Q: The target is inosine-5'-monophosphate dehydrogenase.

Target sequence: MNILFFLTPKSEVAYVYDTDTLRQAIEKMENHRHASIPVISRKEGRYIGTLTEGDLLWYIKEHGDLSVHRAEDVSIMEVPRNCDNEPVDVDVDMENLLNKAMNQNFVPIIDDRDRFIGIITRKALIQYLCRKLVTVQLEAGGMSIR

Starting minibinder: MSISEKIREIRKLLRELLRAYEEEEREGGENGDYDADYDEDNDKIQYLFQRLVRLYMRFMEELAREARRQ

This is the structural model for those sequences.
Amino acid sequence: MNILFFLTPKSEVAYVYDTDTLRQAIEKMENHRHASIPVISRKEGRYIGTLTEGDLLWYIKEHGDLSVHRAEDVSIMEVPRNCDNEPVDVDVDMENLLNKAMNQNFVPIIDDRDRFIGIITRKALIQYLCRKLVTVQLEAGGMSIR
Amino acid sequence: MSISEKIREIRKLLRELLRAYEEEEREGGENGDYDADYDEDNDKIQYLFQRLVRLYMRFMEELAREARRQ
């Protein structure tokens, strides 16, 4: 199956740009209730990494309490990210995609120029595996009968 | 573990995962927009998903080996 069939396209994904301030990122994550969010290059549309609430908490702990004015002065690119979700190319095979999803809540999908085209979630993969398992069980049953 | 037993185990994990998503979405639905796949710290779903993928991969590898023998 083409993995694009399971894609949540960029237009449907909440993300932040590398040019966003820390305040803008916090507000966007709060409005969408997302604990992690993709970071995209505004100029090139490239996937940069994944910003998490844990990253924000660590930054606040290391740099003291943030005020509204200080959060407006801090670029999100100044916040160290502990672990970026690793992207895969749109041509990835299912096994490699599943391996990535074992350790990442979502898998960023990029094209051959590293541009962000969307994400694939664990839920989408689970639904695929449900269909795949039915097919495999029918094939295994056929082999037993024969 | 036999092929039939592996299929049953995989199906059980799939049901557990789907129930976990339904429970999380139902509880978050009171707020209208919670998505478990954007919660990096959802340990239950991650644990179940990791188990599922490992078992599925081993199962697919065994099927491939059986096909080569025939």

A: All structures here are generated by a model, and all effects on binding are predicted from them rather than measured.

Q: With the starting binder as the reference, what does Y21Q+R54F do?

A: Y21 rests against target K123 and I126, and R54 against target M102. The calculation disfavors this mutant. Q21 only grazes its partners, F54 has no lasting contact, and binder I7, L14 and L18 lose packing. The first helix may sit less snugly, though either mutation could be responsible.

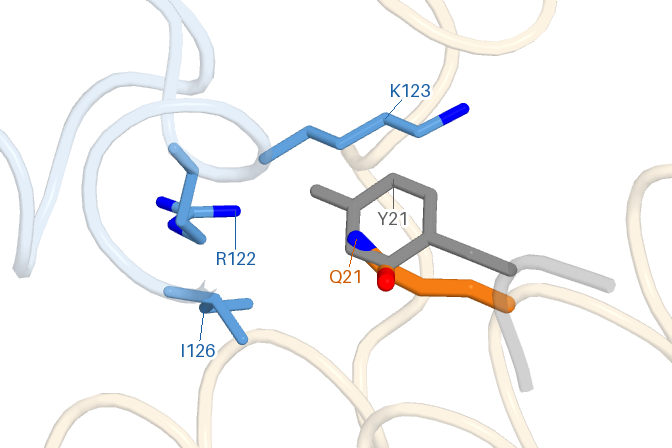
Y21Q beside target R122, K123 and I126, with the old side chain gray, the new one orange and target residues blue. Each close-up shows one of several predicted models, with close polar atoms joined by dashes; a bond that most other predictions lack is treated as absent in the text.

Q: What about E25D+R54G?

A: E25 forms a salt bridge with target K123, while R54 leans on target M102. The pair is disfavored. D25 keeps the bridge, but G54 leaves M102 and binder Q46 loses its hydrogen bond to target R122. Removing the arginine side chain is one plausible cost.

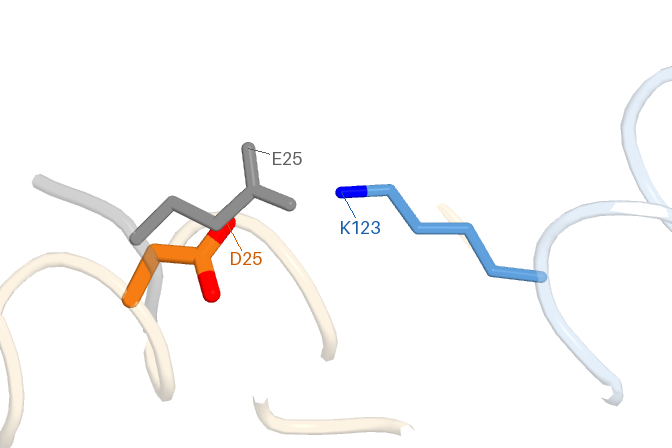
E25D beside target K123.

Q: How does L14S+R54N fare?

A: L14 lies against target L129 and C130, and R54 against target M102. The calculation favors the reference over this mutant. Both new residues merely brush the target, and small, polar serine probably covers that hydrophobic patch poorly.

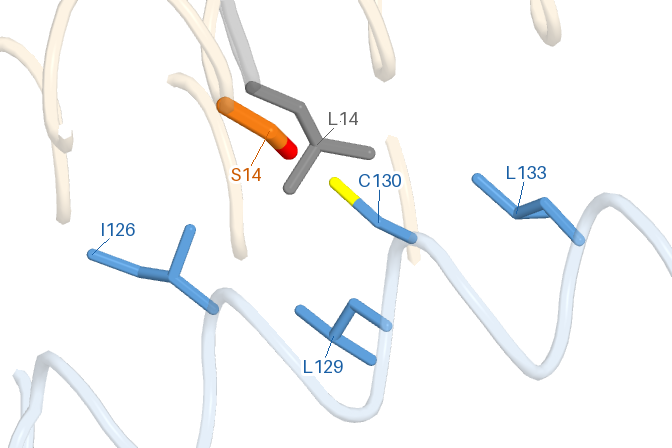
L14S with target I126, L129, C130 and L133.

Q: And R11M+D33G+Q46D?

A: R11 hydrogen-bonds to target Q137, D33 pairs with target R33, and Q46 hydrogen-bonds to target R122. The calculation is essentially indifferent, so the reference stays. M11 meets target L133 and D46 makes a salt bridge with R122, while G33 gives up its bridge. Gains and losses may cancel.

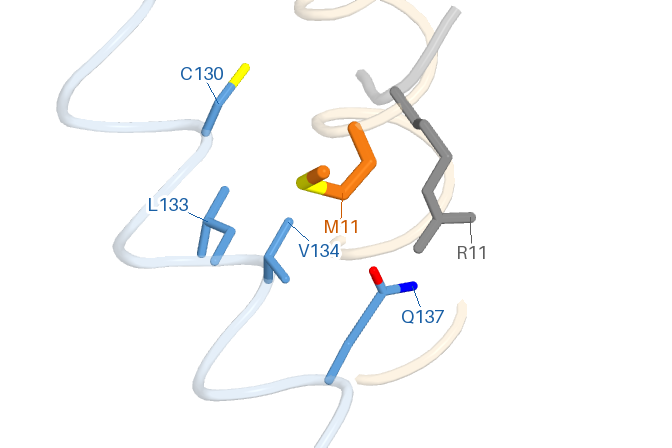
R11M with target C130, L133, V134 and Q137.

Q: What happens with E25R+F49M+V53L?

A: E25 bridges to target K123, F49 nestles among target A101, M102, R122, L125 and I126, and V53 touches target L98 and M102. This mutant is strongly disfavored. No reliable bound arrangement emerges, so its contacts are unknown. Repulsion from K123 and loss of the aromatic ring are both possible causes.

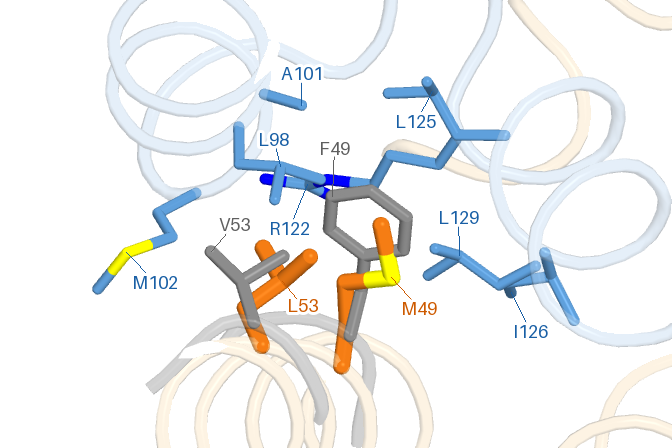
F49M+V53L with target L98, M102, R122, I126 and their neighbors.

Q: What comes of E25D+Y38Q+M60D?

A: E25 pairs with target K123, and M60 has no regular partner. Y38, in the binder's loop, lies against target H34, F106 and I119, its backbone bonded to target A35 and S36. The calculation heavily disfavors the combination and cannot place the binder with confidence. Losing the loop's hydrophobic packing may matter, as may putting aspartate, a poor helix former, into the second helix.

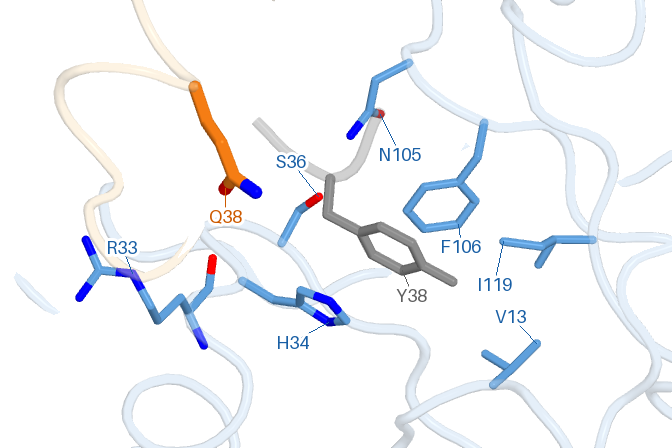
Y38Q, laid onto the reference's pose, near target H34, F106 and I119.

Q: What does S4E+I7L do?

A: Both sit early in the first helix, where S4 makes no lasting contact and I7 touches target L133 and Q137. Strongly favored by the calculation, this mutant becomes the reference. E4 remains unpartnered and L7 keeps L133. Binder R11 gains a hydrogen bond to the L133 backbone and packing against target V134, and binder L18 reaches target C130, although binder I10, L52 and F59 lose contacts. The helix may settle better, but the contacts do not clearly explain so large a gain.

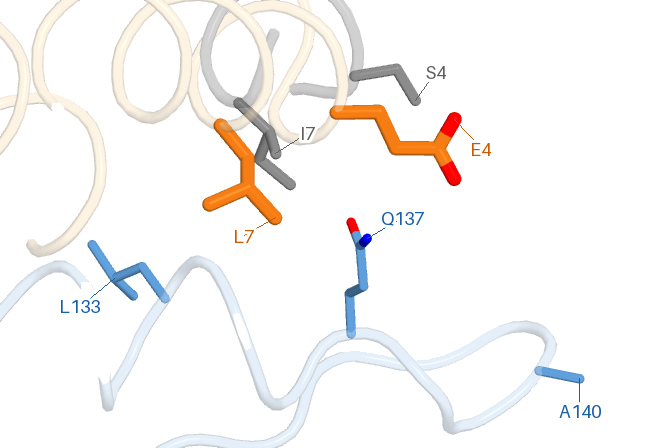
S4E+I7L with target L133, Q137 and A140.

Q: On that background, how about Y21E+G28D+D33Y?

A: Y21 covers target K123 and I126 and hydrogen-bonds to the K123 backbone, while G28 and D33 only skim a target loop. The mutant is disfavored. D28 gains a backbone hydrogen bond with target R33, but E21 hardly reaches its partners and Y33 finds none. As with glutamine earlier, losing the ring at 21 may be costly.

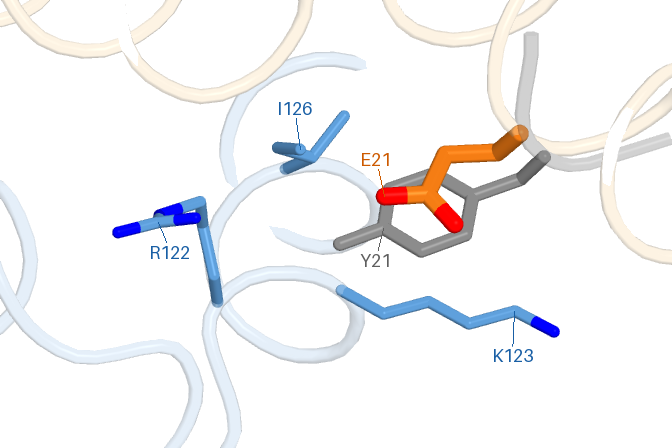
Y21E with target R122, K123 and I126.

Q: And Y34T+D37I?

A: In the binder's loop, Y34 grazes target R33, and D37 rests on target T121 and K123. Neither favored nor disfavored, this mutant is not carried forward. T34 meets target H34 and I37 keeps only T121, perhaps an even trade.

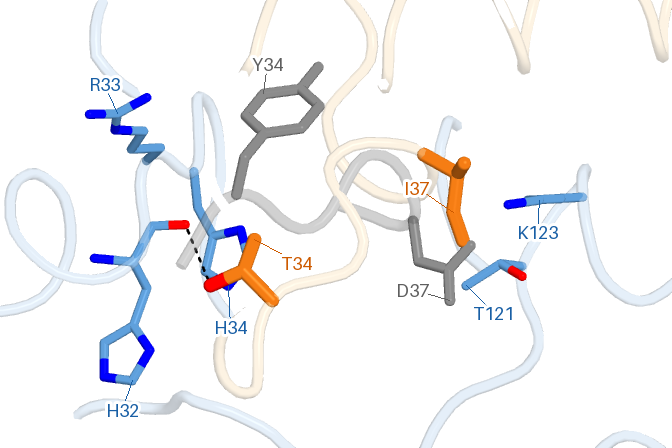
Y34T+D37I with target R33, H34, T121 and K123.

Q: Where does R11F+E25V+Q50N land?

A: R11 hydrogen-bonds to target L133 and Q137, E25 bridges to target K123, and Q50 hydrogen-bonds to target M102 and N103. The calculation disfavors the set. F11 lies along target L133, V134 and Q137, and N50 still touches M102, but all those polar links vanish. Packing alone apparently does not make up for them.

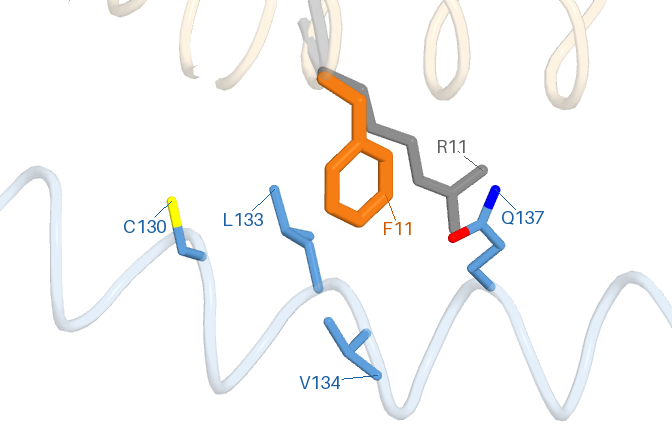
R11F with target C130, L133, V134 and Q137.

Q: What about Y38L+D39A+Q50N?

A: In this reference, Y38 touches target V13, H34 and I119 and hydrogen-bonds to target A14 and N105. D39 also bonds to N105, and Q50 to target M102 and N103. The calculation favors this mutant, making it the reference. L38 fits against target H34, F106 and I119 and pairs backbones with target A35. A39 makes only glancing contact, N50 keeps just its M102 packing, and binder D37 gains a bond to the backbone of target R122. A better seated loop is a likely reason, though no mutation is isolated.

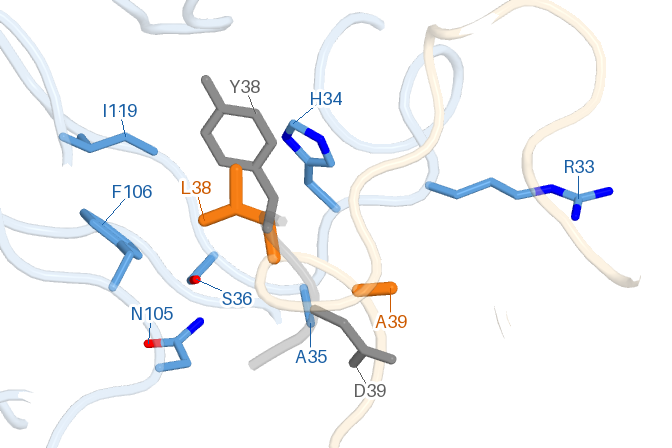
Y38L+D39A with target H34, A35, N105, F106 and I119.

Q: How does F49E+M57L compare?

A: F49 sits among target A101, M102, R122 and I126, and M57 lies on target E95 and L98. The pair is sharply disfavored, with no dependable complex predicted. Burying a carboxylate in the ring's largely hydrophobic site is the likelier problem, though M57L may contribute.

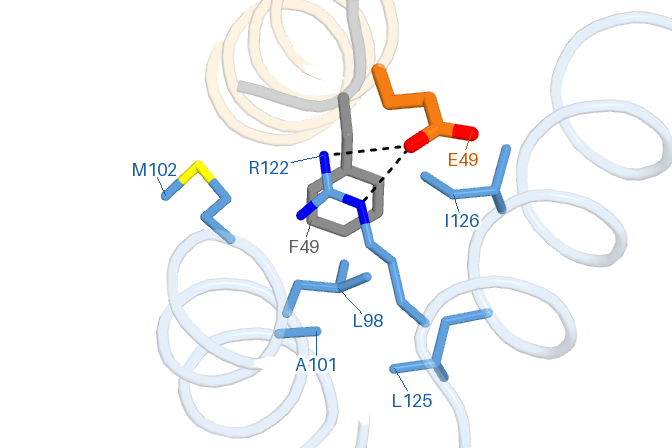
F49E with target A101, M102, R122, L125 and I126.

Q: And L18M+D37W+L52V?

A: L18 touches target I126 and C130, and L52 skims target I126 and L129. D37 rests by target T121 and hydrogen-bonds to target N105 and the backbone of target R122 and K123. The calculation disfavors this mutant by a wide margin. W37 touches R122 and K123 without those bonds, M18 keeps only I126, V52 stays marginal, and binder Y21 loses K123. Bulky tryptophan probably disrupts a close polar fit.

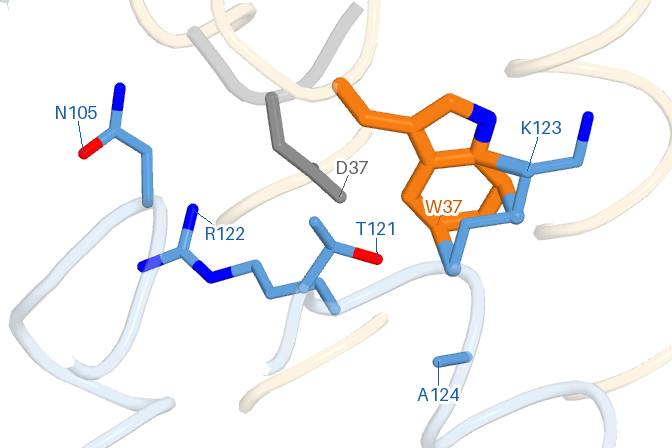
D37W with target N105, T121, R122, K123 and A124.

Q: What does E27K+D37N do?

A: E27 has no regular target partner, while D37 makes the hydrogen bonds just described. This mutant comes out disfavored. Though similar in size, N37 retains only packing against target T121. Aspartate's charge may suit the backbone amides at the start of that target helix in this reference. The neutral result with isoleucine came when D37 lacked these bonds.

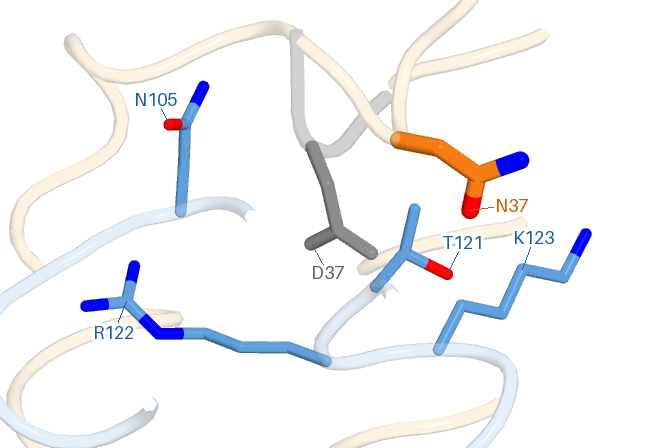
D37N with target N105, T121, R122 and K123.

Q: What happens with I10W+Y34D+L38Y?

A: I10 brushes target L133, Y34 rests on target R33, and L38 contacts target H34, A35, F106 and I119. The calculation disfavors the change. The binder shifts: W10 reaches target L129, K132 and L133, and Y38 adds hydrogen bonds but loses the A35 backbone pairing. D34 disengages, and binder L14 and L18 leave target I126. The larger rings may gain local contacts at the expense of overall fit.

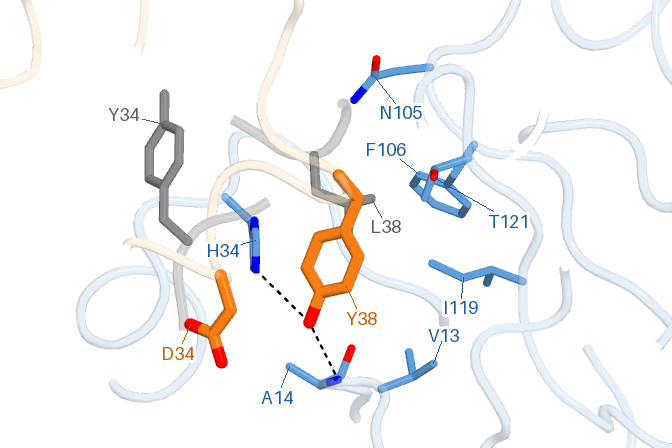
Y34D+L38Y with target A14, H34, N105, F106 and I119.

Q: How about V53L+F59Y?

A: V53 sits against target L98 and M102, and F59 scarcely reaches target M143. This pair is disfavored by the calculation. L53 keeps the same partners and Y59 has no stable ones, so the contacts leave the result unexplained.

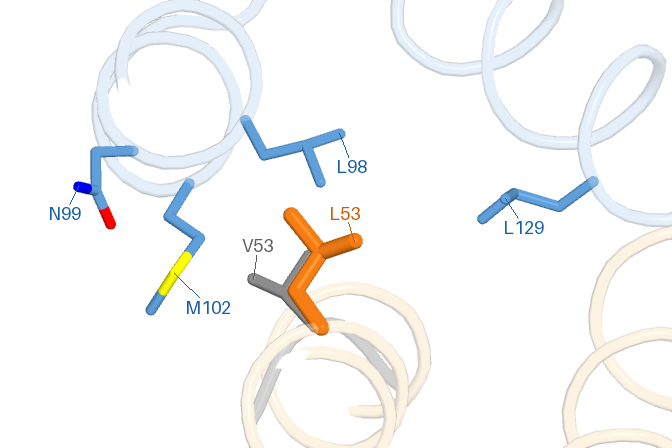
V53L with target L98, N99, M102 and L129.

Q: Which design comes out best overall?

A: The one carrying S4E+I7L+Y38L+D39A+Q50N, which the calculation strongly favors over the start and models with a confident interface.

Final sequence: MSIEEKLREIRKLLRELLRAYEEEEREGGENGDYDADLAEDNDKIQYLFNRLVRLYMRFMEELAREARRQ

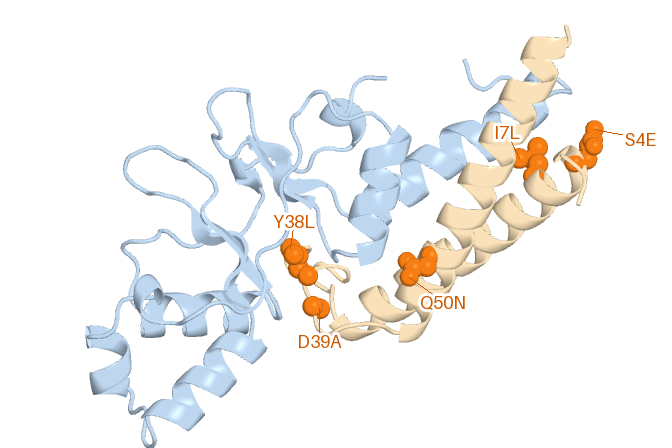
The final complex, with the target pale blue, the binder pale orange and side chains that differ from the start as orange spheres.

Q: What does this target want from a binder?

A: The predictions favor hydrophobic cover for its helices. Binder L14, L17 and L18 gather around target I126, while binder F49, V53, Y56 and M57 cover the area around target L98 and M102. At the edges, they favor binder Y21 and an acidic residue 25 beside target K123, and binder R11 bonding to the backbone of target L133, as seen with E4 and L7 together. In the binder's loop, they favor aspartate at 37 against the backbone of target R122 and K123, and leucine at 38 against target H34, F106 and I119, introduced alongside A39 and N50.

Mutants are disfavored when they shrink binder 14 to serine, remove the ring at 21 or 49, enlarge 53, replace R54, or put tryptophan at 37 or glutamine at 38. Since these mutations all come in combinations, each preference is an inference.